Researcher: The target is a plasmid mobilization protein from Salinibacter ruber: MAKKDQQLTVRVSEEEKREIERRAGAAGRSVSRYLAEAGLSDDGQMEEEKRAELMEELGDILEELQAIGTNVNQIAYRLNARKPVPPEAVERAAEAVEQASDVVIEAIEEVA

The starting antibody Fv, numbered sequentially along each chain, is: VH: QVQLQQSDAELVKPGASVKISCKASGYTFTSYKMHWAKQKPEQGLEWIGYINPRNGVTKYNEKFKGKATLTADKSSSTAYMQLNSLTSEDSAVYFCKRGLYKHWGQGTTLTVSS VL: DIQMTQSPASLSVSVGETVTITCRASENVRIYLAWYQQKQGKSPQLLVYALKLLADGVPSRFSGSGSGTQYSLKINSLQSEDFGSYYCQHSYLTPFTFGGGTRLEIK

The predicted pose of the binder on its target:
């Protein structure tokens, strides 16, 4: 067995500390052993990786919505200034809204 | 349960037209676009187009304009694809798909033969 | 039209190996990328949507990634049930083209 000579330190709330202590006690483990086992489990690592991927993708979706907003604002600016707007720009903006909406709708259904 | 039930296989002669149906159930039909794809035996998939059942708006792959016509009937929750002026190049399996990702019909095999 | 170039066209590998299938797009398709698995005679089944998100019920040995115009599907520790064909598809700008497909065969 590898020598246990390394240390990890975490800050938790008082409520979190009590719940971790309760779970470790129920499992017949020290808090240190319980946290090490939970952190090393495939289920624990897998869930955190899935969550991180989802959060990154939500950030990417937000970037798409912000880019759409910028394009729409540029169209509005040109119209307010009585400047021509290419029909293709209007069509592209409308299509982008629909595509981003479709992604969000499908993502919601997948996690539901 | 989302289900997309397509019409049965068709055997037709060159020059004819065919109308493939895709009956949707288990969700609100007008909330998702219905897409269509073509797959020739042992070949890849080609996107044909979509219809938005809410308003009837369609988009087509330019390759299929004039070949395919997409319609939808809200009252029966059924999408249709009509293929015109059939040739042997139209022999394929055709799929409907709800929205962008998950739900596909079972496919309809079209055979165009003299 | 945005072209999707998928490689390899076919691949023969052993159970337990790690496989990477690649799609190259002619322009950046951002998050609008999906991966499908298709068994002989069946409809395609979703594996990955919105670039990186794993569809419900898909084993964690599958993962999607992308950088610039190159997108990948990775299968860790290949299982015998993973044989079949794989396709990418973008949904950025119409037409929503598919990659040419990859036939994955188990040695």
């Amino acid at each position: 067995m590898a020598k246990k000579d390394q240390q990890l330190t975490v800050r938790v709330s008082e409520e979190e500390k009590r719940e971790i202590e309760r779970r470790a006690g129920a499992a017949g483990r020290s808090v240190s052993r319980y946290l090490a086992e939970a952190g090393l489990s495939d289920d624990g690592q897998m869930e955190e990786e899935k969550r991180a991927e989802l959060m990154e993708e939500l950030g990417d979706i937000l970037e798409e919505l912000q880019a759409i907003g910028t394009n729409v604002n540029q169209i509005a600016y040109r119209l307010n200034a009585r400047k021509p707007v290419p029909p293709e720009a209007v069509e592209r903006a409308a299509e982008a809204v629909e595509q981003a909406s479709d992604v969000v709708i499908e993502a919601i259904e997948e996690v539901a | 349960q989302v289900q997309l039930q397509q019409s049965d296989a068709e055997l037709v002669k060159p020059g004819a037209s065919v109308k493939i149906s895709c009956k949707a159930s288990g969700y609100t039909f007008t909330s998702y676009k219905m897409h269509w794809a073509k797959q020739k035996p042992e070949q890849g998939l080609e996107w044909i187009g979509y219809i938005n059942p809410r308003n009837g708006v369609t988009k087509y792959n330019e390759k299929f304009k004039g070949k395919a016509t997409l319609t939808a009937d809200k009252s029966s929750s059924t999408a249709y694809m009509q293929l015109n002026s059939l040739t042997s190049e139209d022999s394929a399996v055709y799929f409907c798909k709800r929205g962008l990702y998950k739900h596909w019909g079972q496919g309809t095999t079209l055979t165009v033969s003299s | 039209d945005i072209q999707m170039t998928q490689s390899p066209a076919s691949l023969s590998v052993s159970v337990g190996e790690t496989v990477t299938i690649t799609c190259r797009a002619s322009e950046n398709v951002r998050i609008y990328l999906a991966w499908y698995q298709q068994k002989q005679g069946k409809s395609p089944q979703l594996l990955v949507y919105a670039l990186k998100l794993l569809a419900d019920g898909v084993p964690s040995r599958f993962s999607g990634s992308g950088s610039g115009t190159q997108y990948s599907l990775k299968i860790n520790s290949l299982q015998s049930e993973d044989f079949g064909s794989y396709y990418c598809q973008h949904s950025y700008l119409t037409p929503f083209t598919f990659g040419g497909g990859t036939r994955l065969e188990i040695k």

Modeller: Every structure and binding effect here is a computed prediction, not a measurement.

Researcher: Heavy-chain K59 grazes target E95, and light-chain I31 rests against target E57, D60 and E64. How does binding shift, if at all, with K59→A and I31→T?

Modeller: Predicted binding hardly shifts, so the starting design stays. A59 has no stable contact and T31 keeps only target D60, suggesting the lost contacts matter little here.

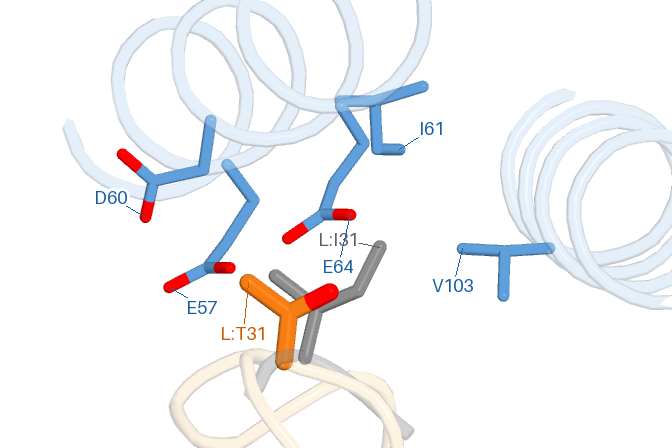
Light-chain I31→T near target E57, D60 and E64, with the old side chain gray, the new one orange and target residues blue. In every panel, a dashed line is a polar contact in that particular model; the discussion ignores those that don't recur across predictions.

Researcher: Light-chain Y92 just brushes target Q99. Is binding lost with Y92→H?

Modeller: No, it's predicted to be preserved. Histidine makes the same marginal contact, and the mutation isn't kept.

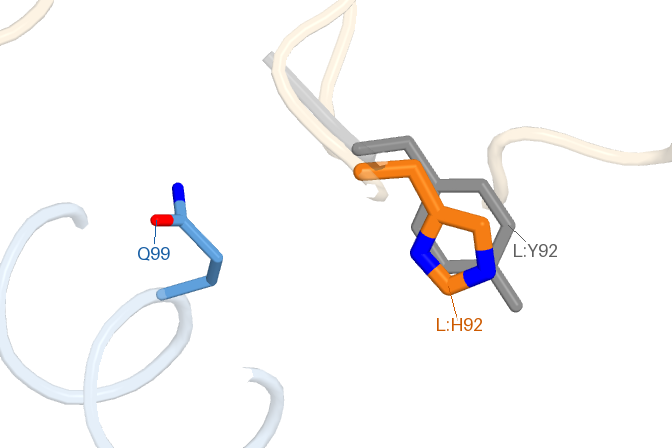
Light-chain Y92→H beside target Q99.

Researcher: Next to that tyrosine, light-chain L93 skims target R92 and E95. What do light-chain Y92→K and L93→Y do to affinity?

Modeller: They raise predicted affinity, giving the best design so far. K92 still only brushes target Q99, but Y93 lies against target R92 and E95, and light-chain T94 gains a backbone hydrogen bond to that glutamate. The broader ring may help, though either mutation could be responsible.

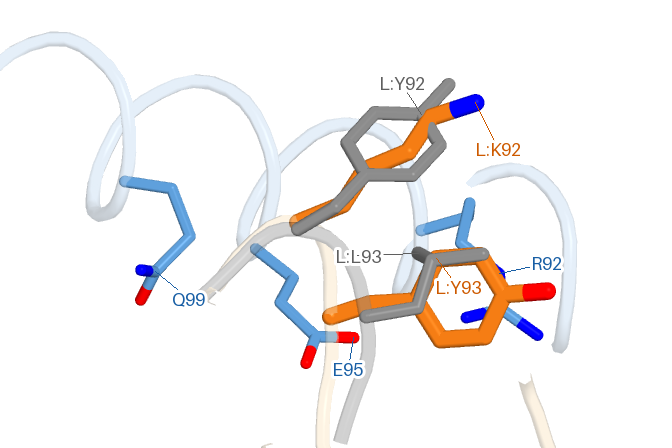
Light-chain Y92→K and L93→Y with target R92, E95 and Q99.

Researcher: Light-chain R30 forms a salt bridge with target E64. Light-chain Y32 hydrogen-bonds to it and contacts target Q99, A100 and V103. True or false: R30→V with Y32→M would boost affinity.

Modeller: False; predicted affinity falls sharply, and both are dropped. The variant has no reliable pose to inspect, but losing both polar partners of target E64 and an aromatic ring is a plausible cause.

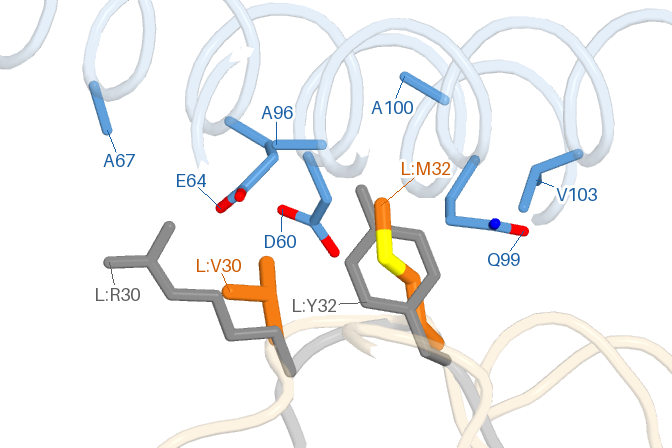
Light-chain R30→V and Y32→M near target E64, Q99, A100 and V103.

Researcher: Heavy-chain Y50 grazes target E98, and light-chain K52 pairs with target E56. How does binding shift with Y50→F and K52→L?

Modeller: It shifts downward in the prediction, so neither stays. F50 has no lasting contact, and L52 touches target E56 without a salt bridge. Removing a positive charge beside an acidic patch probably hurts, though the mutations aren't separated.

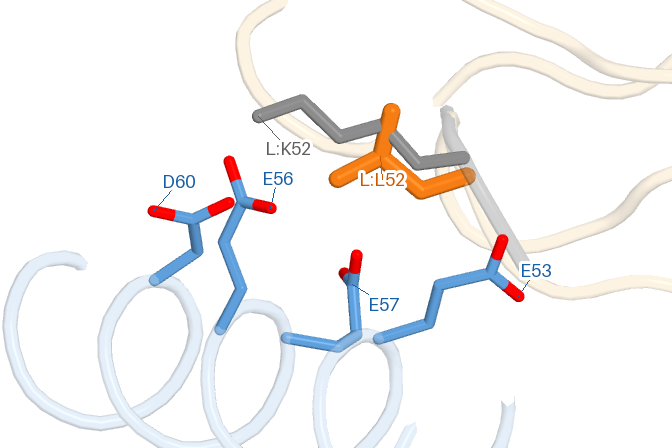
Light-chain K52→L among target E53, E56, E57 and D60.

Researcher: Heavy-chain Y101 leans on target E106, and light-chain R30 still bridges to target E64. Is binding lost with Y101→F and R30→G?

Modeller: No, a gain is predicted, and both carry forward. F101 adds contact with target V103 and a backbone hydrogen bond to target E106. G30 makes no steady contact, but new salt bridges join heavy-chain K59 to target E95 and light-chain E27 to target R92. Phenylalanine may suit the nonpolar valine. Light-chain R30 looks dispensable, casting suspicion on Y32→M in the earlier pair.

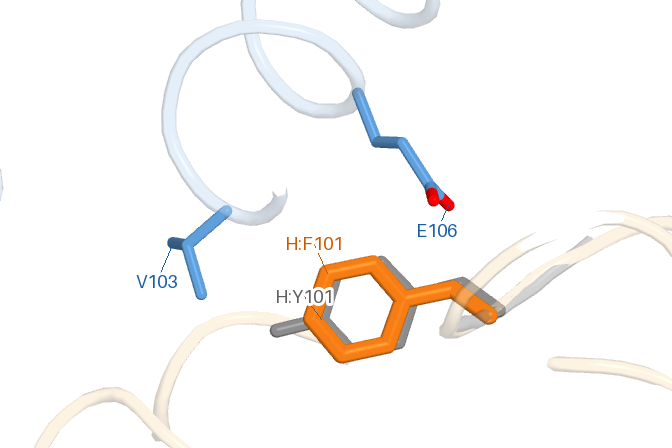
Heavy-chain Y101→F with target V103 and E106.

Researcher: Light-chain K92 lightly touches target E64 and Q99. What does K92→L do to affinity?

Modeller: It reduces predicted affinity, so lysine stays. Leucine only brushes target Q99, and hydrogen bonds vanish from light-chain Y32 to target E64 and from light-chain S91 to target Q99. Lysine may suit these acidic surroundings and support its neighbours.

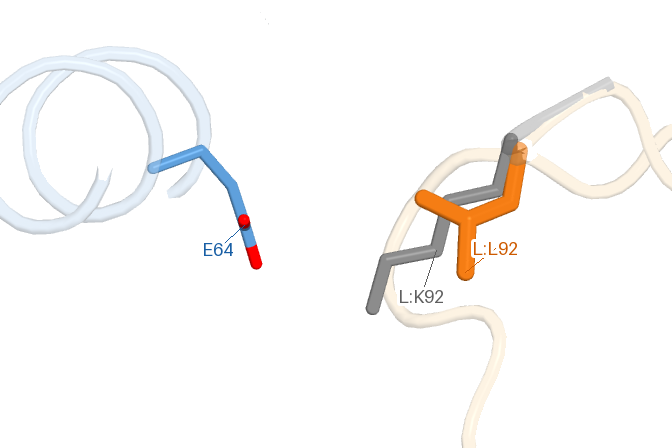
Light-chain K92→L near target E64.

Researcher: Heavy-chain R98 forms a salt bridge with target E109, and light-chain S91 has a backbone hydrogen bond to target Q99. True or false: R98→K with S91→D would boost affinity.

Modeller: False; modelled affinity drops steeply, and neither is kept. The variant can't be placed with confidence. Aspartate may be repelled by the acidic target, or lysine may replace arginine poorly.

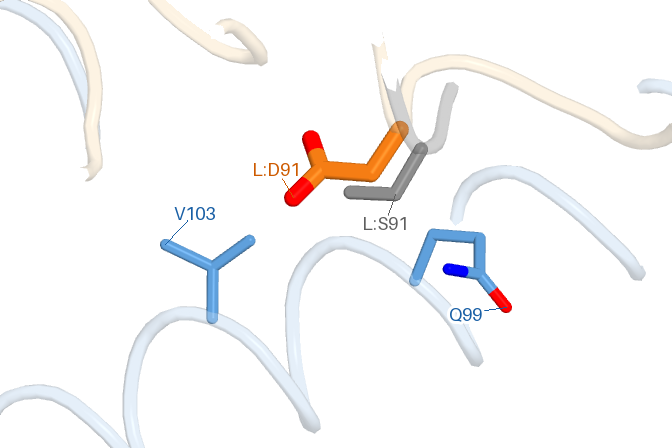
Light-chain S91→D near target Q99 and V103, with the variant laid onto the earlier design's pose.

Researcher: Heavy-chain F101 sits against target V103 and E106, and light-chain F96 against target Q99. How does binding shift with F101→R and F96→T?

Modeller: Predicted binding shifts far downward, so both phenylalanines stay. No trustworthy pose emerges. One or both rings probably supply packing that extra positive charge can't replace.

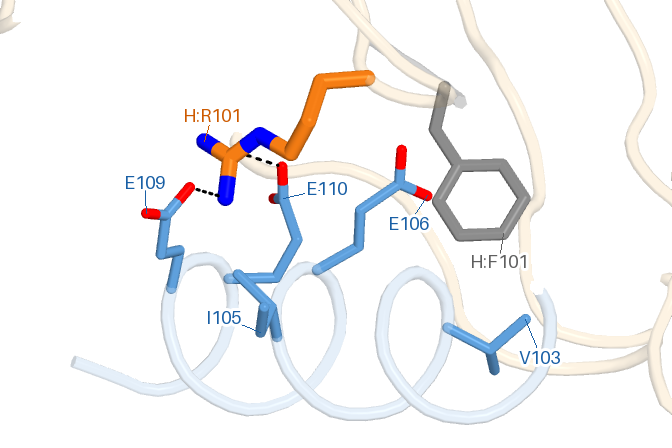
Heavy-chain F101→R near target V103, E106 and E110.

Researcher: Light-chain A50 contacts target E57, and light-chain K52 bridges to target E56 and D60. Is binding lost with A50→G and K52→R?

Modeller: No, predicted binding improves, making this the best design so far. G50 scarcely reaches target E57, while R52 keeps both salt bridges and adds packing against target E56. Light-chain Y32 and T94 also gain hydrogen bonds. Arginine's broad charged group may fit the acidic cluster, with glycine perhaps making room.

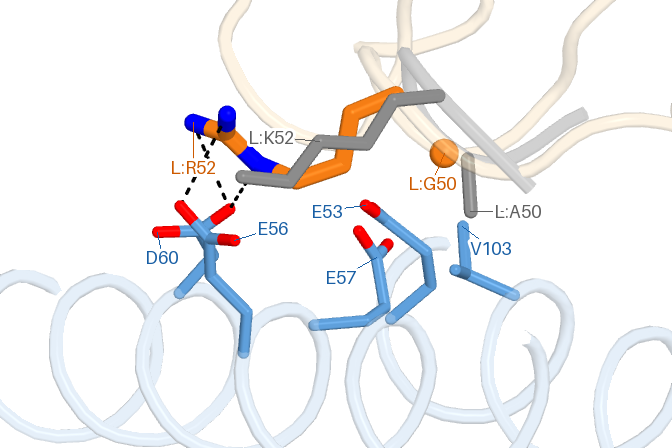
Light-chain A50→G and K52→R among target E53, E56, E57 and D60.

Researcher: Heavy-chain K33 pairs with target E98 and D102. Heavy-chain L100 nestles against target D102, V103 and E106, with a backbone hydrogen bond to the last. What do K33→A and L100→Y do to affinity?

Modeller: They greatly reduce predicted affinity and are discarded. A33 loses both salt bridges, Y100 lies against target E98 and Q99 instead, and heavy-chain F101 loses its backbone hydrogen bond. Lost charge and added bulk could each contribute.

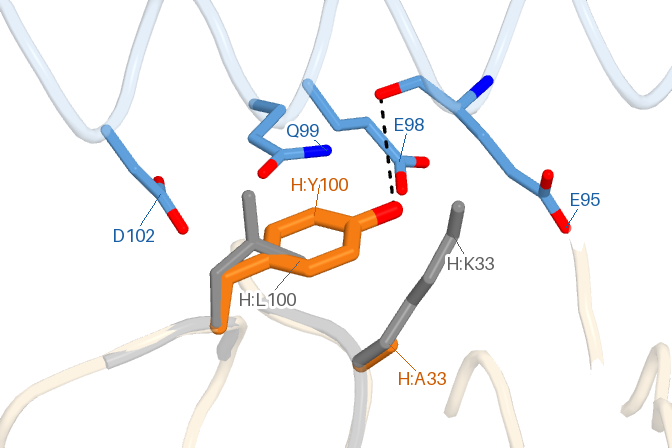
Heavy-chain K33→A and L100→Y near target E98, Q99 and D102, with the old binder laid onto the new pose.

Researcher: Heavy-chain N55 has no stable target contact, and light-chain S91 now only skims target Q99. True or false: N55→D with S91→A would boost affinity.

Modeller: False; computed affinity stays about level, and neither is adopted. D55 remains unengaged and A91 still skims target Q99. Gains and losses elsewhere may cancel, and the serine hydroxyl seems unnecessary.

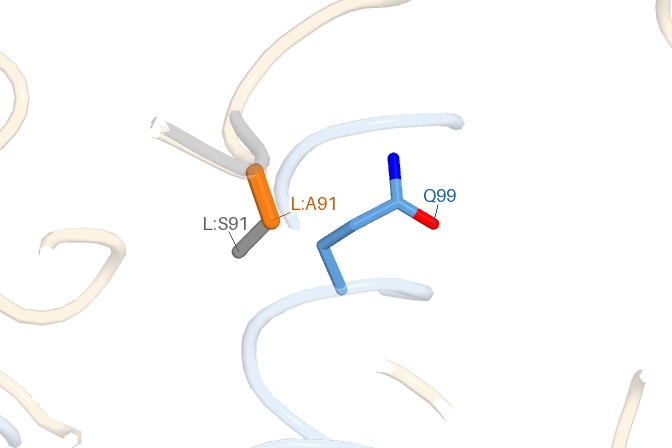
Light-chain S91→A beside target Q99.

Researcher: Heavy-chain L100 still meets target D102, V103 and E106, while light-chain framework residue Y49 covers target A107 and E110. How does binding shift with L100→F and Y49→N?

Modeller: It's predicted to shift sharply downward, so both are rejected. F100 only grazes target Q99 and E106, N49 contacts target E106 instead, and heavy-chain K33 loses its bridge to target D102. An aromatic ring may fit poorly at heavy-chain 100, though both such variants carry a second mutation.

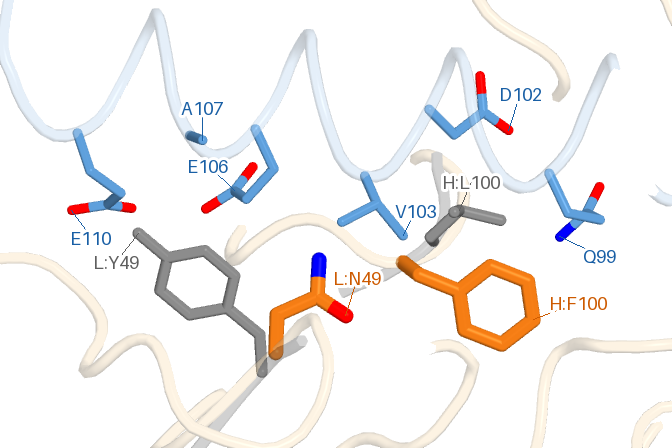
Heavy-chain L100→F and light-chain Y49→N near target D102, V103, E106, A107 and E110.

Researcher: Heavy-chain Y50 makes only glancing contact with target E98. Is binding lost with Y50→R?

Modeller: Yes, predicted binding declines, so tyrosine stays. Arginine gains a salt bridge to target E98 and a hydrogen bond to target Q99. However, heavy-chain K33 loses its bridge to target D102, and heavy-chain L100 loses its packing against target V103 and its backbone hydrogen bond. The new contacts seem to displace more valuable ones.

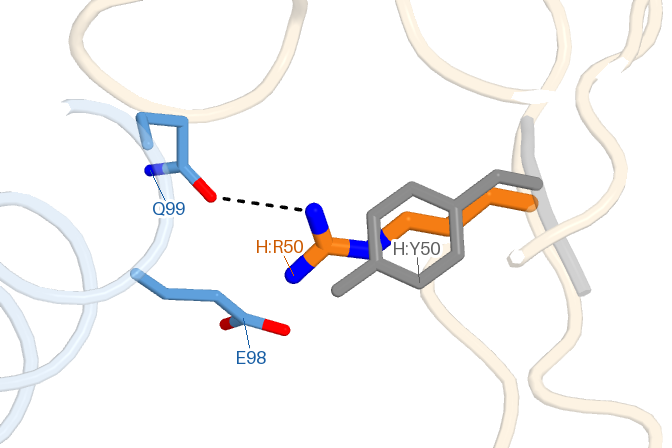
Heavy-chain Y50→R with target E98 and Q99.

Researcher: Heavy-chain R98 and K102 form salt bridges with target E109 and E110, respectively. What do R98→Y and K102→R do to affinity?

Modeller: They cut modelled affinity heavily, and neither stays. Y98 has no steady partner, and R102 switches to target E106 and E109. Light-chain D56 ends up near the like-charged target E110, while heavy-chain K33 and L100 lose contacts. The original pairings probably keep the loop aligned.

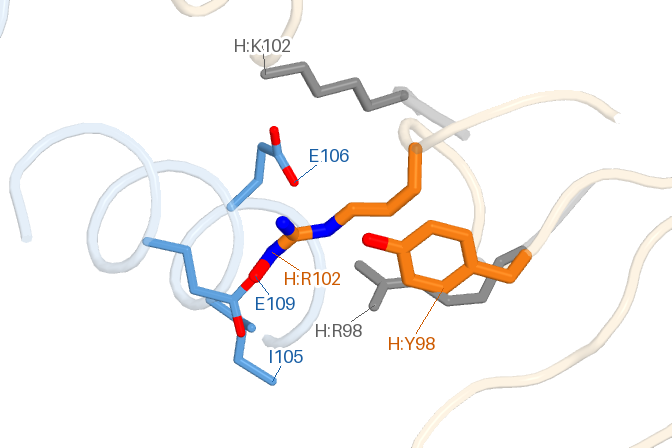
Heavy-chain R98→Y and K102→R near target I105, E106 and E109, with the old binder laid onto the new pose.

Researcher: Light-chain L51 just reaches target D60. True or false: L51→G would boost affinity.

Modeller: True, predicted affinity goes up, and the mutation is kept. Glycine makes no stable contact, but neighbouring light-chain R52 gains a salt bridge to target E53. Less bulk or more backbone freedom may let the loop position that arginine better.

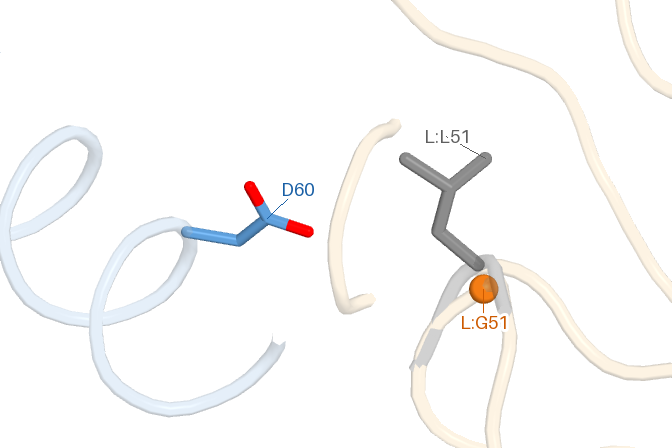
Light-chain L51→G near target D60.

Researcher: Which design is best overall?

Modeller: That variant, which is predicted to bind far better than the start. It carries heavy-chain Y101→F and light-chain R30→G, A50→G, L51→G, K52→R, Y92→K and L93→Y: VH: QVQLQQSDAELVKPGASVKISCKASGYTFTSYKMHWAKQKPEQGLEWIGYINPRNGVTKYNEKFKGKATLTADKSSSTAYMQLNSLTSEDSAVYFCKRGLFKHWGQGTTLTVSS VL: DIQMTQSPASLSVSVGETVTITCRASENVGIYLAWYQQKQGKSPQLLVYGGRLLADGVPSRFSGSGSGTQYSLKINSLQSEDFGSYYCQHSKYTPFTFGGGTRLEIK

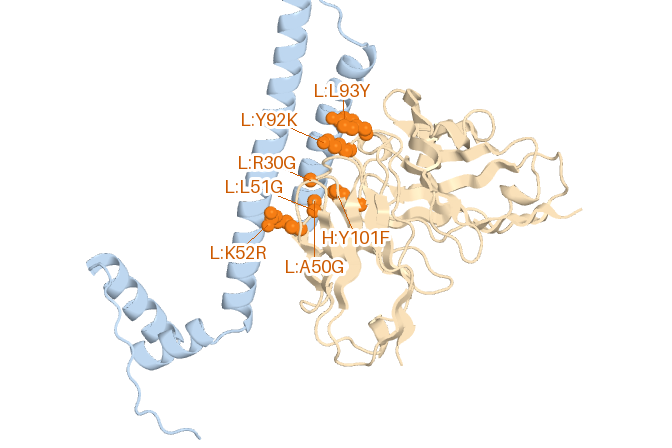
The final complex, with the target pale blue, the binder pale orange and side chains that differ from the start as orange spheres.

Researcher: What does this target want from a binder?

Modeller: The predictions favor well-placed positive charges along its acidic helices: heavy-chain K33 at target E98 and D102, heavy-chain R98 and K102 at target E109 and E110, and light-chain R52 at target E53 and D60. Glycines at light-chain 50 and 51 appear to help that arginine, and lysine beats leucine at light-chain 92.

They also favor nonpolar packing around target V103 and E106, from leucine at heavy-chain 100 and phenylalanine at 101. Light-chain aromatics surround this: Y32 at target E64 and A100, Y49 at target A107 and E110, Y93 at target R92, and F96 at target Q99.

They disfavor stripping those charges or rings, enlarging heavy-chain L100, and possibly placing an acid at light-chain 91, though this evidence comes from paired mutations. They also disfavor a new salt bridge that comes at the expense of established contacts, as with heavy-chain Y50→R.